# Designing a minibinder for an OsmC family peroxiredoxin

The target is an OsmC family peroxiredoxin from Chloroflexota, or possibly one domain of it.

Target sequence: MTGTFGGALEARGIPAGDGYLFSESVGELEKDNGTLVIKRVNVKYTLNVSAELQAEKEAAIQRAFDLHPGSCPVYKTVQTSIDISKELEIVET

Starting binder sequence: SANAAAAYELFDPISLQFEPLEFARKKGLKVDSPVRIRFNIELGGSSKGASLSASAESADPDLERELEKELKKMEREFEKAVAQ

A model of the two together, with the target as the first chain:
């Protein structure tokens, strides 16, 4: 997910490396009838972007955020079994 | 230096969750309470281009401590892998 989002941003002219994109993920592990499983994963992104680039690229950022899971092999493989959610925080610099 | 495609694969927050899951199973750790595993990833744009930090939270402090050992190992291996 994180690398896929980073790639989608850079393809749209939005820097993701060098400290622009951060992700915090939290997985919740529980027993399901005696077997330990991953029940939920939340991914919270923080994207540092200049005010000028945000004003220019707002729609492109949102589109990359909305669409990147559909290009993530791991997400597509497990999304019917693990409850995956995502959030985006924009930090203007 | 890290390969950009390989670095993106290392950064999958969903895939990372399976490492502590499998560790707990292999070690026979007793998981009677829900466990939360947190990963923080920063993408780099250069050949040294990423960092990972990780923590565990559980109502069972012994389980939390055992998981933290594996998470610290994952952080070191991640750093080593992206430094290549």
């Amino acid at each position: 997910m994180t690398g896929t989002f980073g790639g989608a941003l850079e393809a749209r002219g939005i820097p993701a490396g060098d400290g622009y994109l951060f992700s915090e993920s939290v997985g919740e592990l529980e027993k399901d009838n005696g077997t330990l499983v991953i029940k939920r994963v939340n991914v919270k992104y923080t994207l540092n972007v200049s005010a000028e680039l945000q004003a220019e690229k707002e729609a492109a950022i949102q589109r990359a955020f909305d669409l990147h899971p559909g290009s993530c092999p791991v997400y597509k493989t497990v999304q019917t079994s693990i409850d995956i959610s995502k959030e985006l925080e924009i930090v203007e610099t | 230096s890290a390969n950009a495609a390989a670095a993106y694969e290392l950064f999958d927050p969903i895939s990372l969750q399976f490492e502590p899951l499998e560790f707990a199973r292999k070690k026979g750790l007793k998981v009677d309470s829900p466990v939360r595993i947190r990963f923080n990833i920063e993408l780099g744009g250069s050949s040294k281009g990423a960092s990972l930090s990780a923590s565990a939270e559980s109502a069972d402090p012994d389980l939390e401590r055992e998981l933290e050992k594996e998470l610290k190992k994952m952080e070191r291996e991640f750093e080593k892998a992206v430094a290549q």

All structures and binding outcomes here are computer predictions, not measurements.

## 1. Arg36Asn and Glu42Tyr

Both mutations fall in the binder's first strand, where Arg36 rests on target Val26 and Glu42 lies against target Gly19 and Phe22. The mutant is predicted to be strongly affinity-reducing and is set aside.

Asn36 still reaches Val26, while Tyr42 keeps only Phe22. Farther away, binder Pro13 and Ile14 lose target Met1 and Tyr75, respectively. These modest shifts do not readily explain so large a drop.

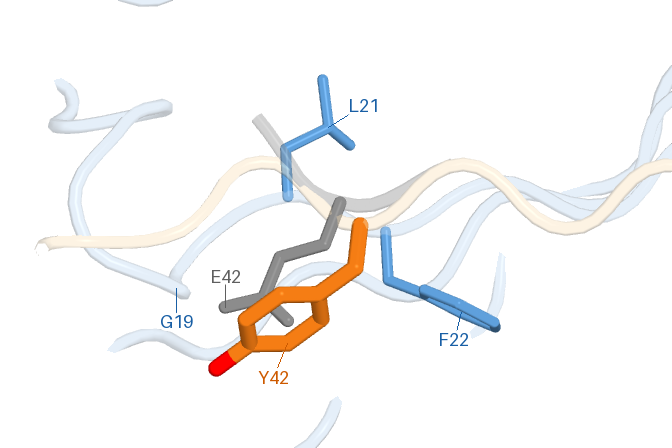
Glu42Tyr beside target Gly19, Leu21 and Phe22, with the old side chain in gray, the new one in orange and target residues in blue. The close-ups each come from a single predicted structure, whose polar contacts are dashed; some don't hold up in repeat predictions, and the text doesn't count them.

## 2. Phe11Tyr and Phe18Lys

Binder Phe11, in the first helix, grazes target Thr2 and Gly3. Phe18, in the second, sits against target Ile38 and Ile82. The predicted outcome is a loss of affinity, so the starting design stays.

Tyr11 only brushes Thr2, and Lys18 only brushes Ile38. A charged amine is a poor partner for isoleucines, which makes Lys18 the likelier cause, though it is not tested alone.

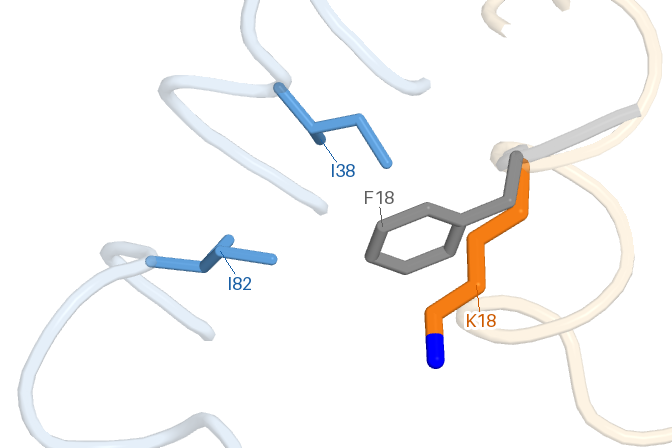
Phe18Lys with target Ile38 and Ile82.

## 3. Tyr8Pro, Ile14Leu and Arg38Phe

In the binder's helices, Tyr8 covers target Gly3, and Ile14 nestles among target Met1, Val74, Tyr75 and Ile84. On the strand, Arg38 contacts target Val26 and forms a salt bridge with Glu24. For this mutant, the predicted strength of binding shrinks sharply, and it is discarded.

No reliable bound arrangement emerges. Proline may disrupt the first helix, leucine may fit differently, and phenylalanine cannot make the salt bridge.

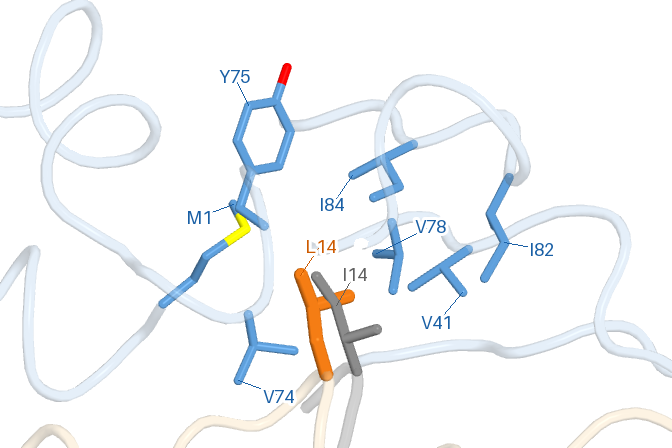
Ile14Leu among target residues including Met1, Val74, Tyr75 and Ile84.

## 4. Val35Tyr and Arg38Val

Binder Val35 makes a backbone hydrogen bond with target Leu29, and Arg38 pairs with target Glu24. With both mutated, the binder is expected to bind much less strongly, and neither change is kept.

Its placement on the target becomes uncertain. Valine suits a strand but offers Glu24 no countercharge, and tyrosine may be too bulky for position 35.

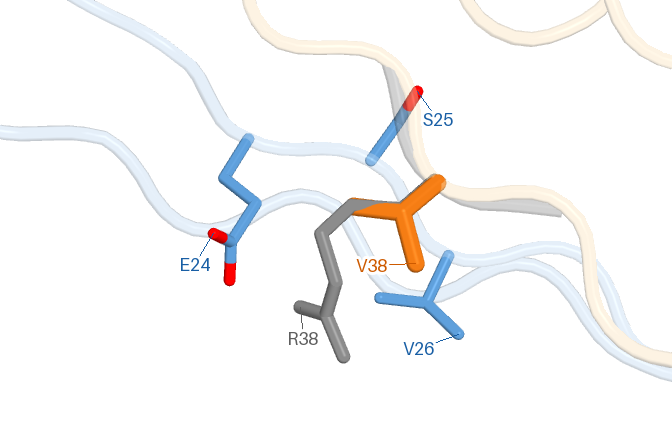
Arg38Val opposite target Glu24, Ser25 and Val26.

## 5. Phe18Tyr and Leu43Tyr

Binder Phe18 contacts target Ile38 and Ile82. Leu43, in the loop after the strand, touches target Thr2 and makes backbone hydrogen bonds with Asp18 and Leu21. The mutant is predicted to be roughly affinity-neutral and does not replace the best design so far.

Tyr43 spreads across target Gly3, Gly6, Glu10, Ala16, Gly17 and Leu21 and hydrogen-bonds to Glu10, though the Asp18 bond goes. Tyr18 retains only a glancing contact with Ile38. A gain at one site may cancel a loss at the other.

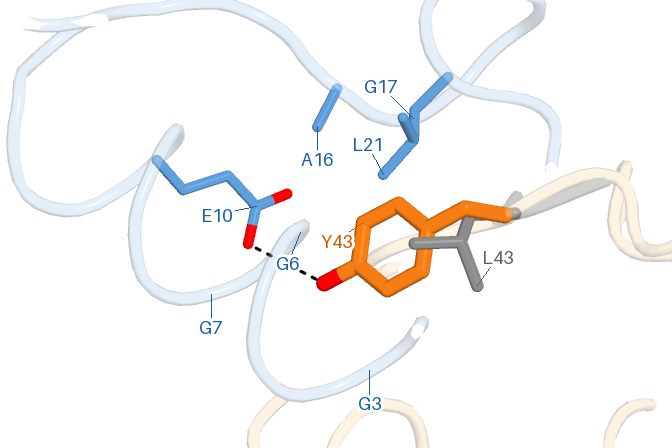
Leu43Tyr with target Gly3, Gly6, Gly7, Glu10, Ala16, Gly17 and Leu21.

## 6. Leu21Val, Val31Glu and Ile37Trp

Binder Leu21, in the second helix, meets target Leu29, Leu36, Val37 and Ile38. Val31, in a loop, also touches Leu36, while Ile37 contacts Leu29 and pairs its backbone with target Gly27. The predicted outcome is a large loss of affinity, and the mutant is dropped.

The complex cannot be modelled with confidence. The mutations shorten one side chain, charge another and enlarge the third, so any of them could spoil this nonpolar cluster.

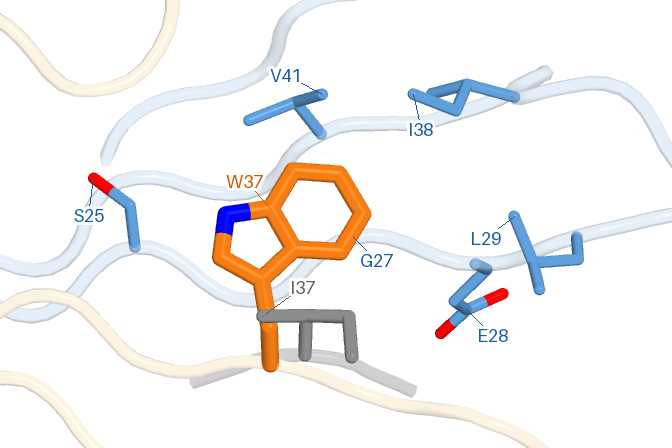
Ile37Trp near target residues including Gly27, Leu29 and Ile38.

## 7. Leu21Lys and Val35Tyr

Binder Leu21 occupies the hydrophobic patch around target Leu29 and Leu36, and Val35 pairs with the Leu29 backbone. For this mutant, predicted binding weakens greatly, leaving the starting design in place.

No dependable binding mode is found. Burying lysine would probably be costly, but Val35Tyr also appears in mutant 4 and could contribute to both losses.

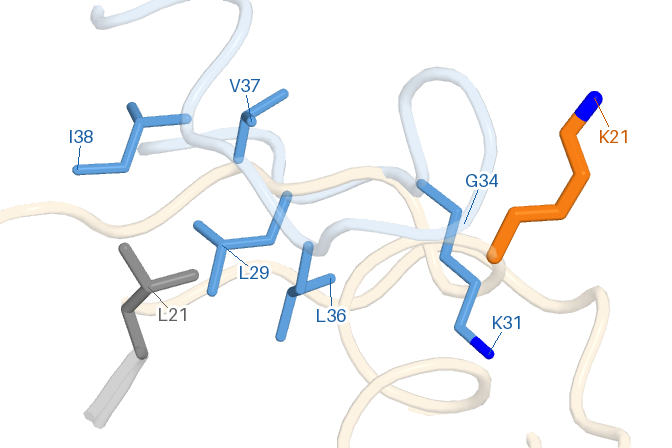
Leu21Lys, overlaid on the earlier design's pose, near target Leu29, Leu36, Val37 and Ile38.

## 8. Ile14Tyr, Val35Leu and Phe39Leu

Binder Ile14 contacts target Met1, Val74, Tyr75 and Ile84, while Val35 and Phe39 make backbone hydrogen bonds with target Leu29 and Ser25. So altered, the binder is expected to bind far less strongly, and the mutant is set aside.

The partners have no clear docking arrangement. Tyrosine may crowd the site around position 14, and the leucines may support the strand less well.

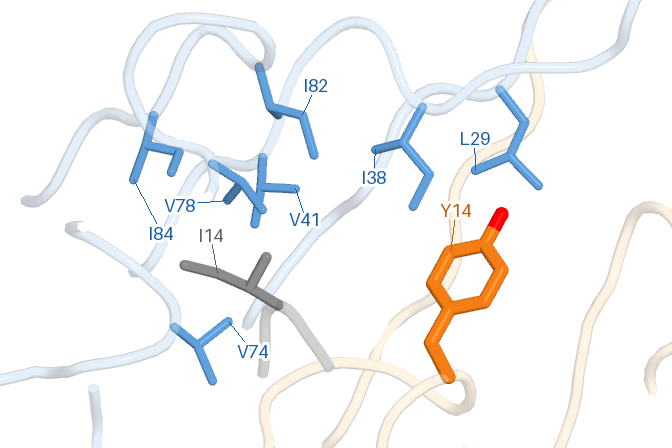
Ile14Tyr, superimposed on the earlier design's pose, with target residues including Val74, Val78, Ile82 and Ile84.

## 9. Arg38Met and Phe39Gly

Binder Arg38 contacts target Glu24 and Val26, and Phe39 pairs with the backbone of target Ser25. The mutant is predicted to be strongly affinity-reducing and is not kept.

Met38 retains Val26 but loses the Glu24 salt bridge. Gly39 still bonds to Ser25, yet binder Asp12, Leu21 and Arg36 each give up a target contact. The missing charge and a more flexible strand are both plausible causes.

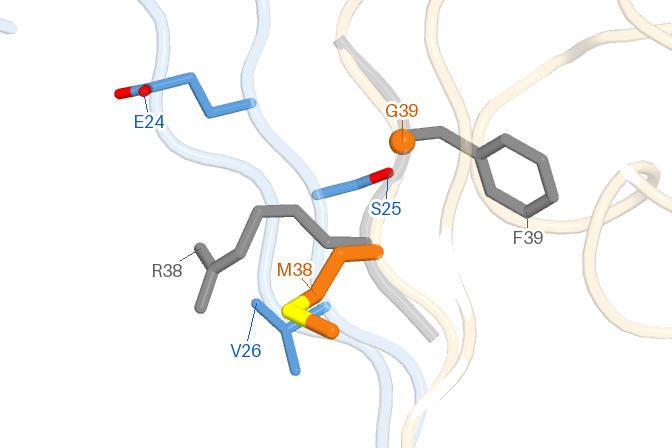
Arg38Met and Phe39Gly across from target Glu24, Ser25 and Val26.

## 10. Phe18Met, Arg36Tyr and Phe39Met

Binder Phe18 touches target Ile38 and Ile82, Arg36 lies on target Val26, and Phe39 bonds to the target Ser25 backbone. The predicted outcome is a loss of affinity, so the starting design remains the best design so far.

Met18 reaches only Ile38, Tyr36 adds target Glu28, and Met39 preserves the backbone bond. Binder Gln17 trades its Ile38 contact for a hydrogen bond to Ser25. Thinner hydrophobic packing may outweigh these additions.

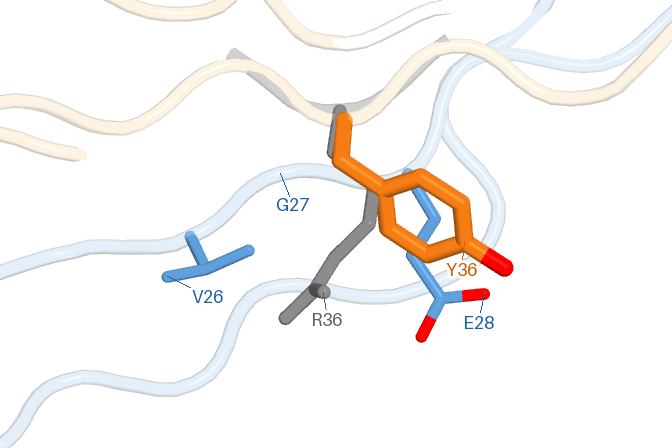
Arg36Tyr beside target Val26, Gly27 and Glu28.

## 11. Gln17Leu, Val35Ile and Leu43Phe

Binder Gln17, in the second helix, lies against target Gly27 and Ile38. Val35 pairs with target Leu29, and Leu43 meets target Thr2, Asp18 and Leu21. For this mutant, the predicted strength of binding grows, and it becomes the best design so far.

Leu17 adds target Val41, and Ile35 keeps the backbone bond. Phe43 covers target Gly3, Gly6, Glu10, Ala16, Gly17 and Leu21, much as Tyr43 does. A few contacts lapse elsewhere, but the extra nonpolar coverage probably compensates. Glycines have no side chain, so they leave room for a flat ring.

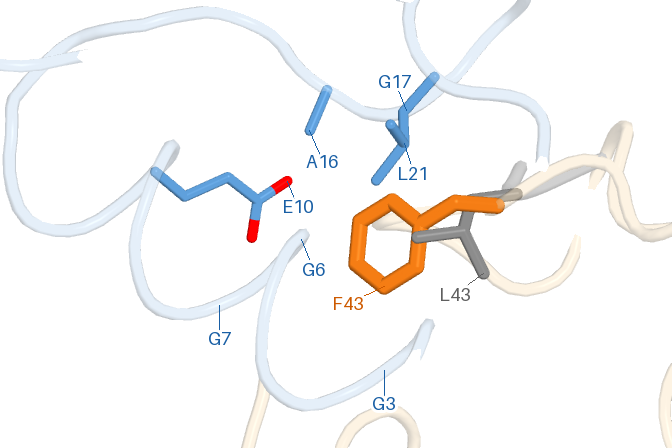
Leu43Phe with target Gly3, Gly6, Gly7, Glu10, Ala16, Gly17 and Leu21.

## 12. Ile41Gln and Ser53Thr

Binder Ile41 pairs its backbone with target Ser23, while Ser53, in the second strand, has no lasting target contact. With these mutations, the binder is expected to bind about as strongly, and mutant 11 is retained.

Gln41 keeps the pairing and adds a hydrogen bond to target Thr2, while Thr53 stays clear of the interface. The new bond may merely replace one made with water.

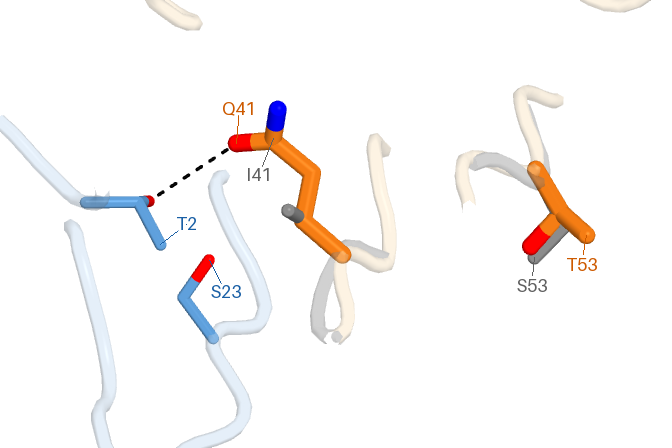
Ile41Gln and Ser53Thr, shown with target Thr2 and Ser23.

## 13. Ile14Trp, Phe18Ile and Ser46Arg

In the best design so far, binder Ile14 touches target Val74, Phe18 touches target Ile38, and the loop residue Ser46 skims target Asp18. The mutant is predicted to be strongly affinity-reducing and is discarded.

Trp14 reaches target Met1, Val74, Tyr75, Val78 and Ile84, but neither Ile18 nor Arg46 holds a steady contact. Binder Leu17 also loses target Val41. The large ring may gain its contacts at its neighbours' expense.

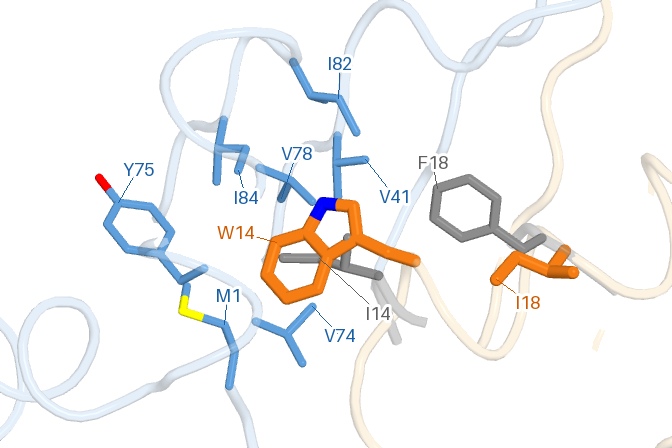
Ile14Trp and Phe18Ile near target residues including Met1, Val74, Tyr75, Val78 and Ile84.

## 14. Ile35Val and Phe43Leu

These mutations restore two starting residues while keeping Leu17. Binder Ile35 pairs with target Leu29, and Phe43 covers the target's glycine-rich surface. The predicted outcome is a loss of affinity, so Ile35 and Phe43 stay.

Val35 keeps the pairing. Leu43 gains backbone bonds to target Asp18 and Gly19 but no longer covers Gly3, Gly6, Glu10 or Gly17. Leu17 alone therefore does not match mutant 11. The contacts point to Phe43 as the larger contributor, although Ile35 may share the credit.

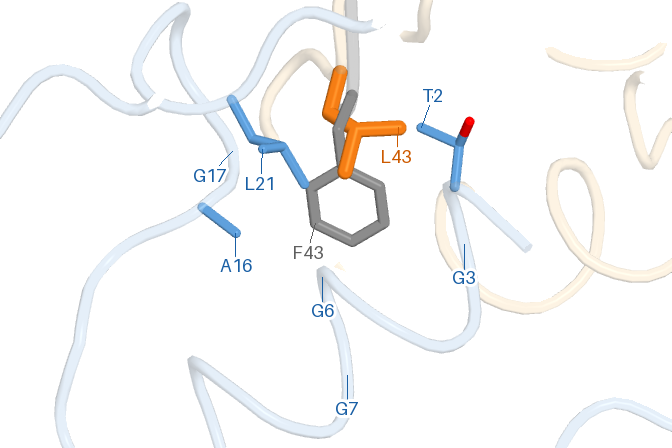
Phe43Leu with target residues including Thr2, Gly3, Gly6, Ala16 and Leu21.

## 15. Asp12Val and Ile37Ser

Binder Asp12, in the loop between the first two helices, hydrogen-bonds to the backbone of target Met1 and touches Val74. Ile37 pairs with target Gly27. For this mutant, predicted binding falls steeply, and it is not carried forward.

No trustworthy complex is obtained. Valine's side chain cannot make the Met1 hydrogen bond, and serine removes hydrophobic bulk from the strand. Either could be responsible.

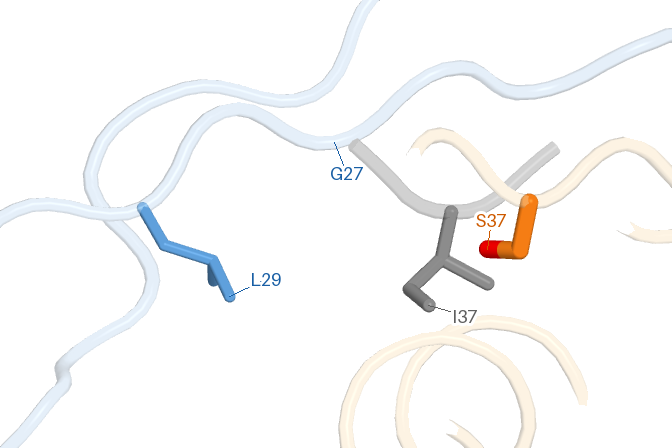
Ile37Ser opposite target Gly27 and Leu29.

## 16. Leu21Phe and Ile35Phe

Binder Leu21 contacts target Leu29, Leu36, Val37 and Ile38, and Ile35 bonds to the Leu29 backbone. Given phenylalanine at both positions, the binder is expected to bind much less strongly, and mutant 11 stays.

Both rings settle on Leu29 and Leu36. Position 21 loses Val37 and Ile38, and binder Val31 loses Leu36. The rings probably crowd a patch better suited to aliphatic side chains.

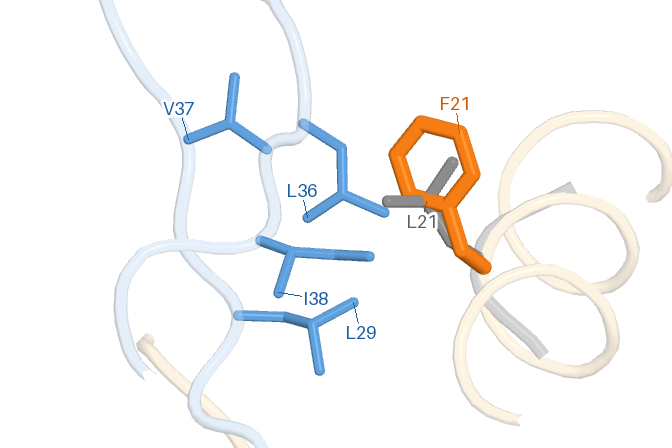
Leu21Phe with target Leu29, Leu36, Val37 and Ile38.

## 17. Pro20Ile and Glu42Gln

Binder Pro20, in the second helix, makes no consistent target contact. Glu42 touches target Phe22 and hydrogen-bonds to the Gly19 backbone. The mutant is predicted to be affinity-enhancing and becomes the best design so far.

Ile20 brushes target Leu29, and Gln42 keeps Phe22 without the hydrogen bond. Binder Phe18 gains target Val78 and Ile82, and Ile35 gains side-chain contact with Leu29, while a few other contacts fade. Replacing proline may let the helix seat better, and glutamine removes a negative charge near target Asp18. Neither effect is isolated.

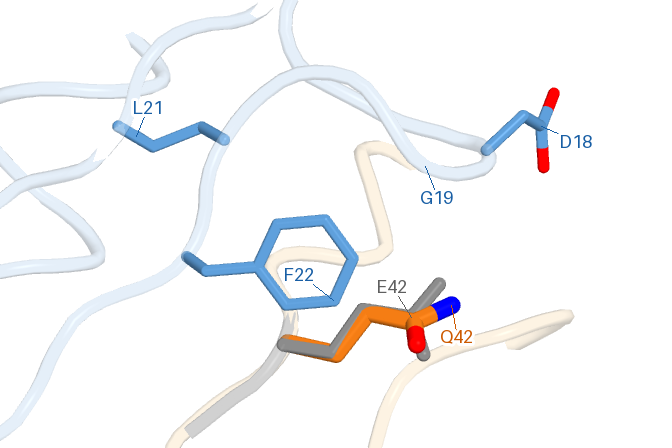
Glu42Gln beside target Asp18, Gly19, Leu21 and Phe22.

## The resulting design

Mutant 17 is the best overall, carrying Gln17Leu, Pro20Ile, Val35Ile, Glu42Gln and Leu43Phe. Its interface is modelled with confidence, and it is predicted to bind far better than the starting design.

Final binder sequence: SANAAAAYELFDPISLLFEILEFARKKGLKVDSPIRIRFNIQFGGSSKGASLSASAESADPDLERELEKELKKMEREFEKAVAQ

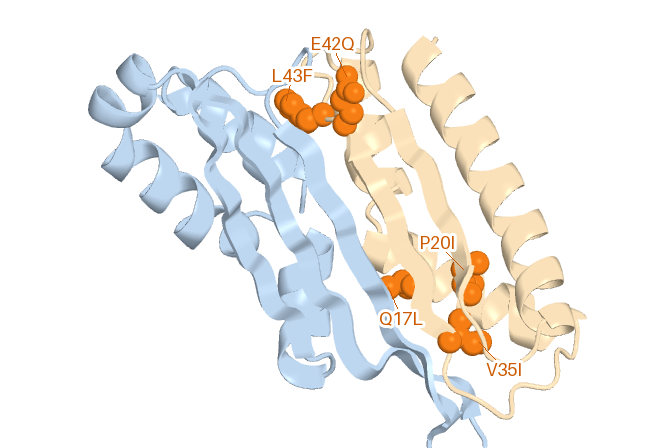
The final complex, with the target in pale blue, the binder in pale orange and side chains that differ from the start as orange spheres.

## What this target wants from a binder

The predictions favor a strand whose backbone pairs, through binder positions 35, 37, 39 and 41, with target Leu29, Gly27, Ser25 and Ser23. The preferred strand has isoleucine at 35 and 37, phenylalanine at 39, and arginine at 38 facing target Glu24. Just beyond it, they favor an aromatic ring at 43 over the target's glycine-rich surface.

Alongside the strand, they favor a nonpolar helical face: Ile14 on target Val74, Leu17 on Gly27 and Ile38, Phe18 on Ile38, Val78 and Ile82, and Leu21 among Leu29, Leu36, Val37 and Ile38. Binder Asp12 holds the backbone of target Met1. Ile20 and Gln42 are favored as a pair, while positions 41 and 53 appear tolerant.

The predictions disfavor mutants with charges in the hydrophobic patches, large rings at 14, 21, 35 or 37, very small residues at 37 or 39, or no salt bridge at 38. Because every mutant combines changes, these single-position preferences remain inferences.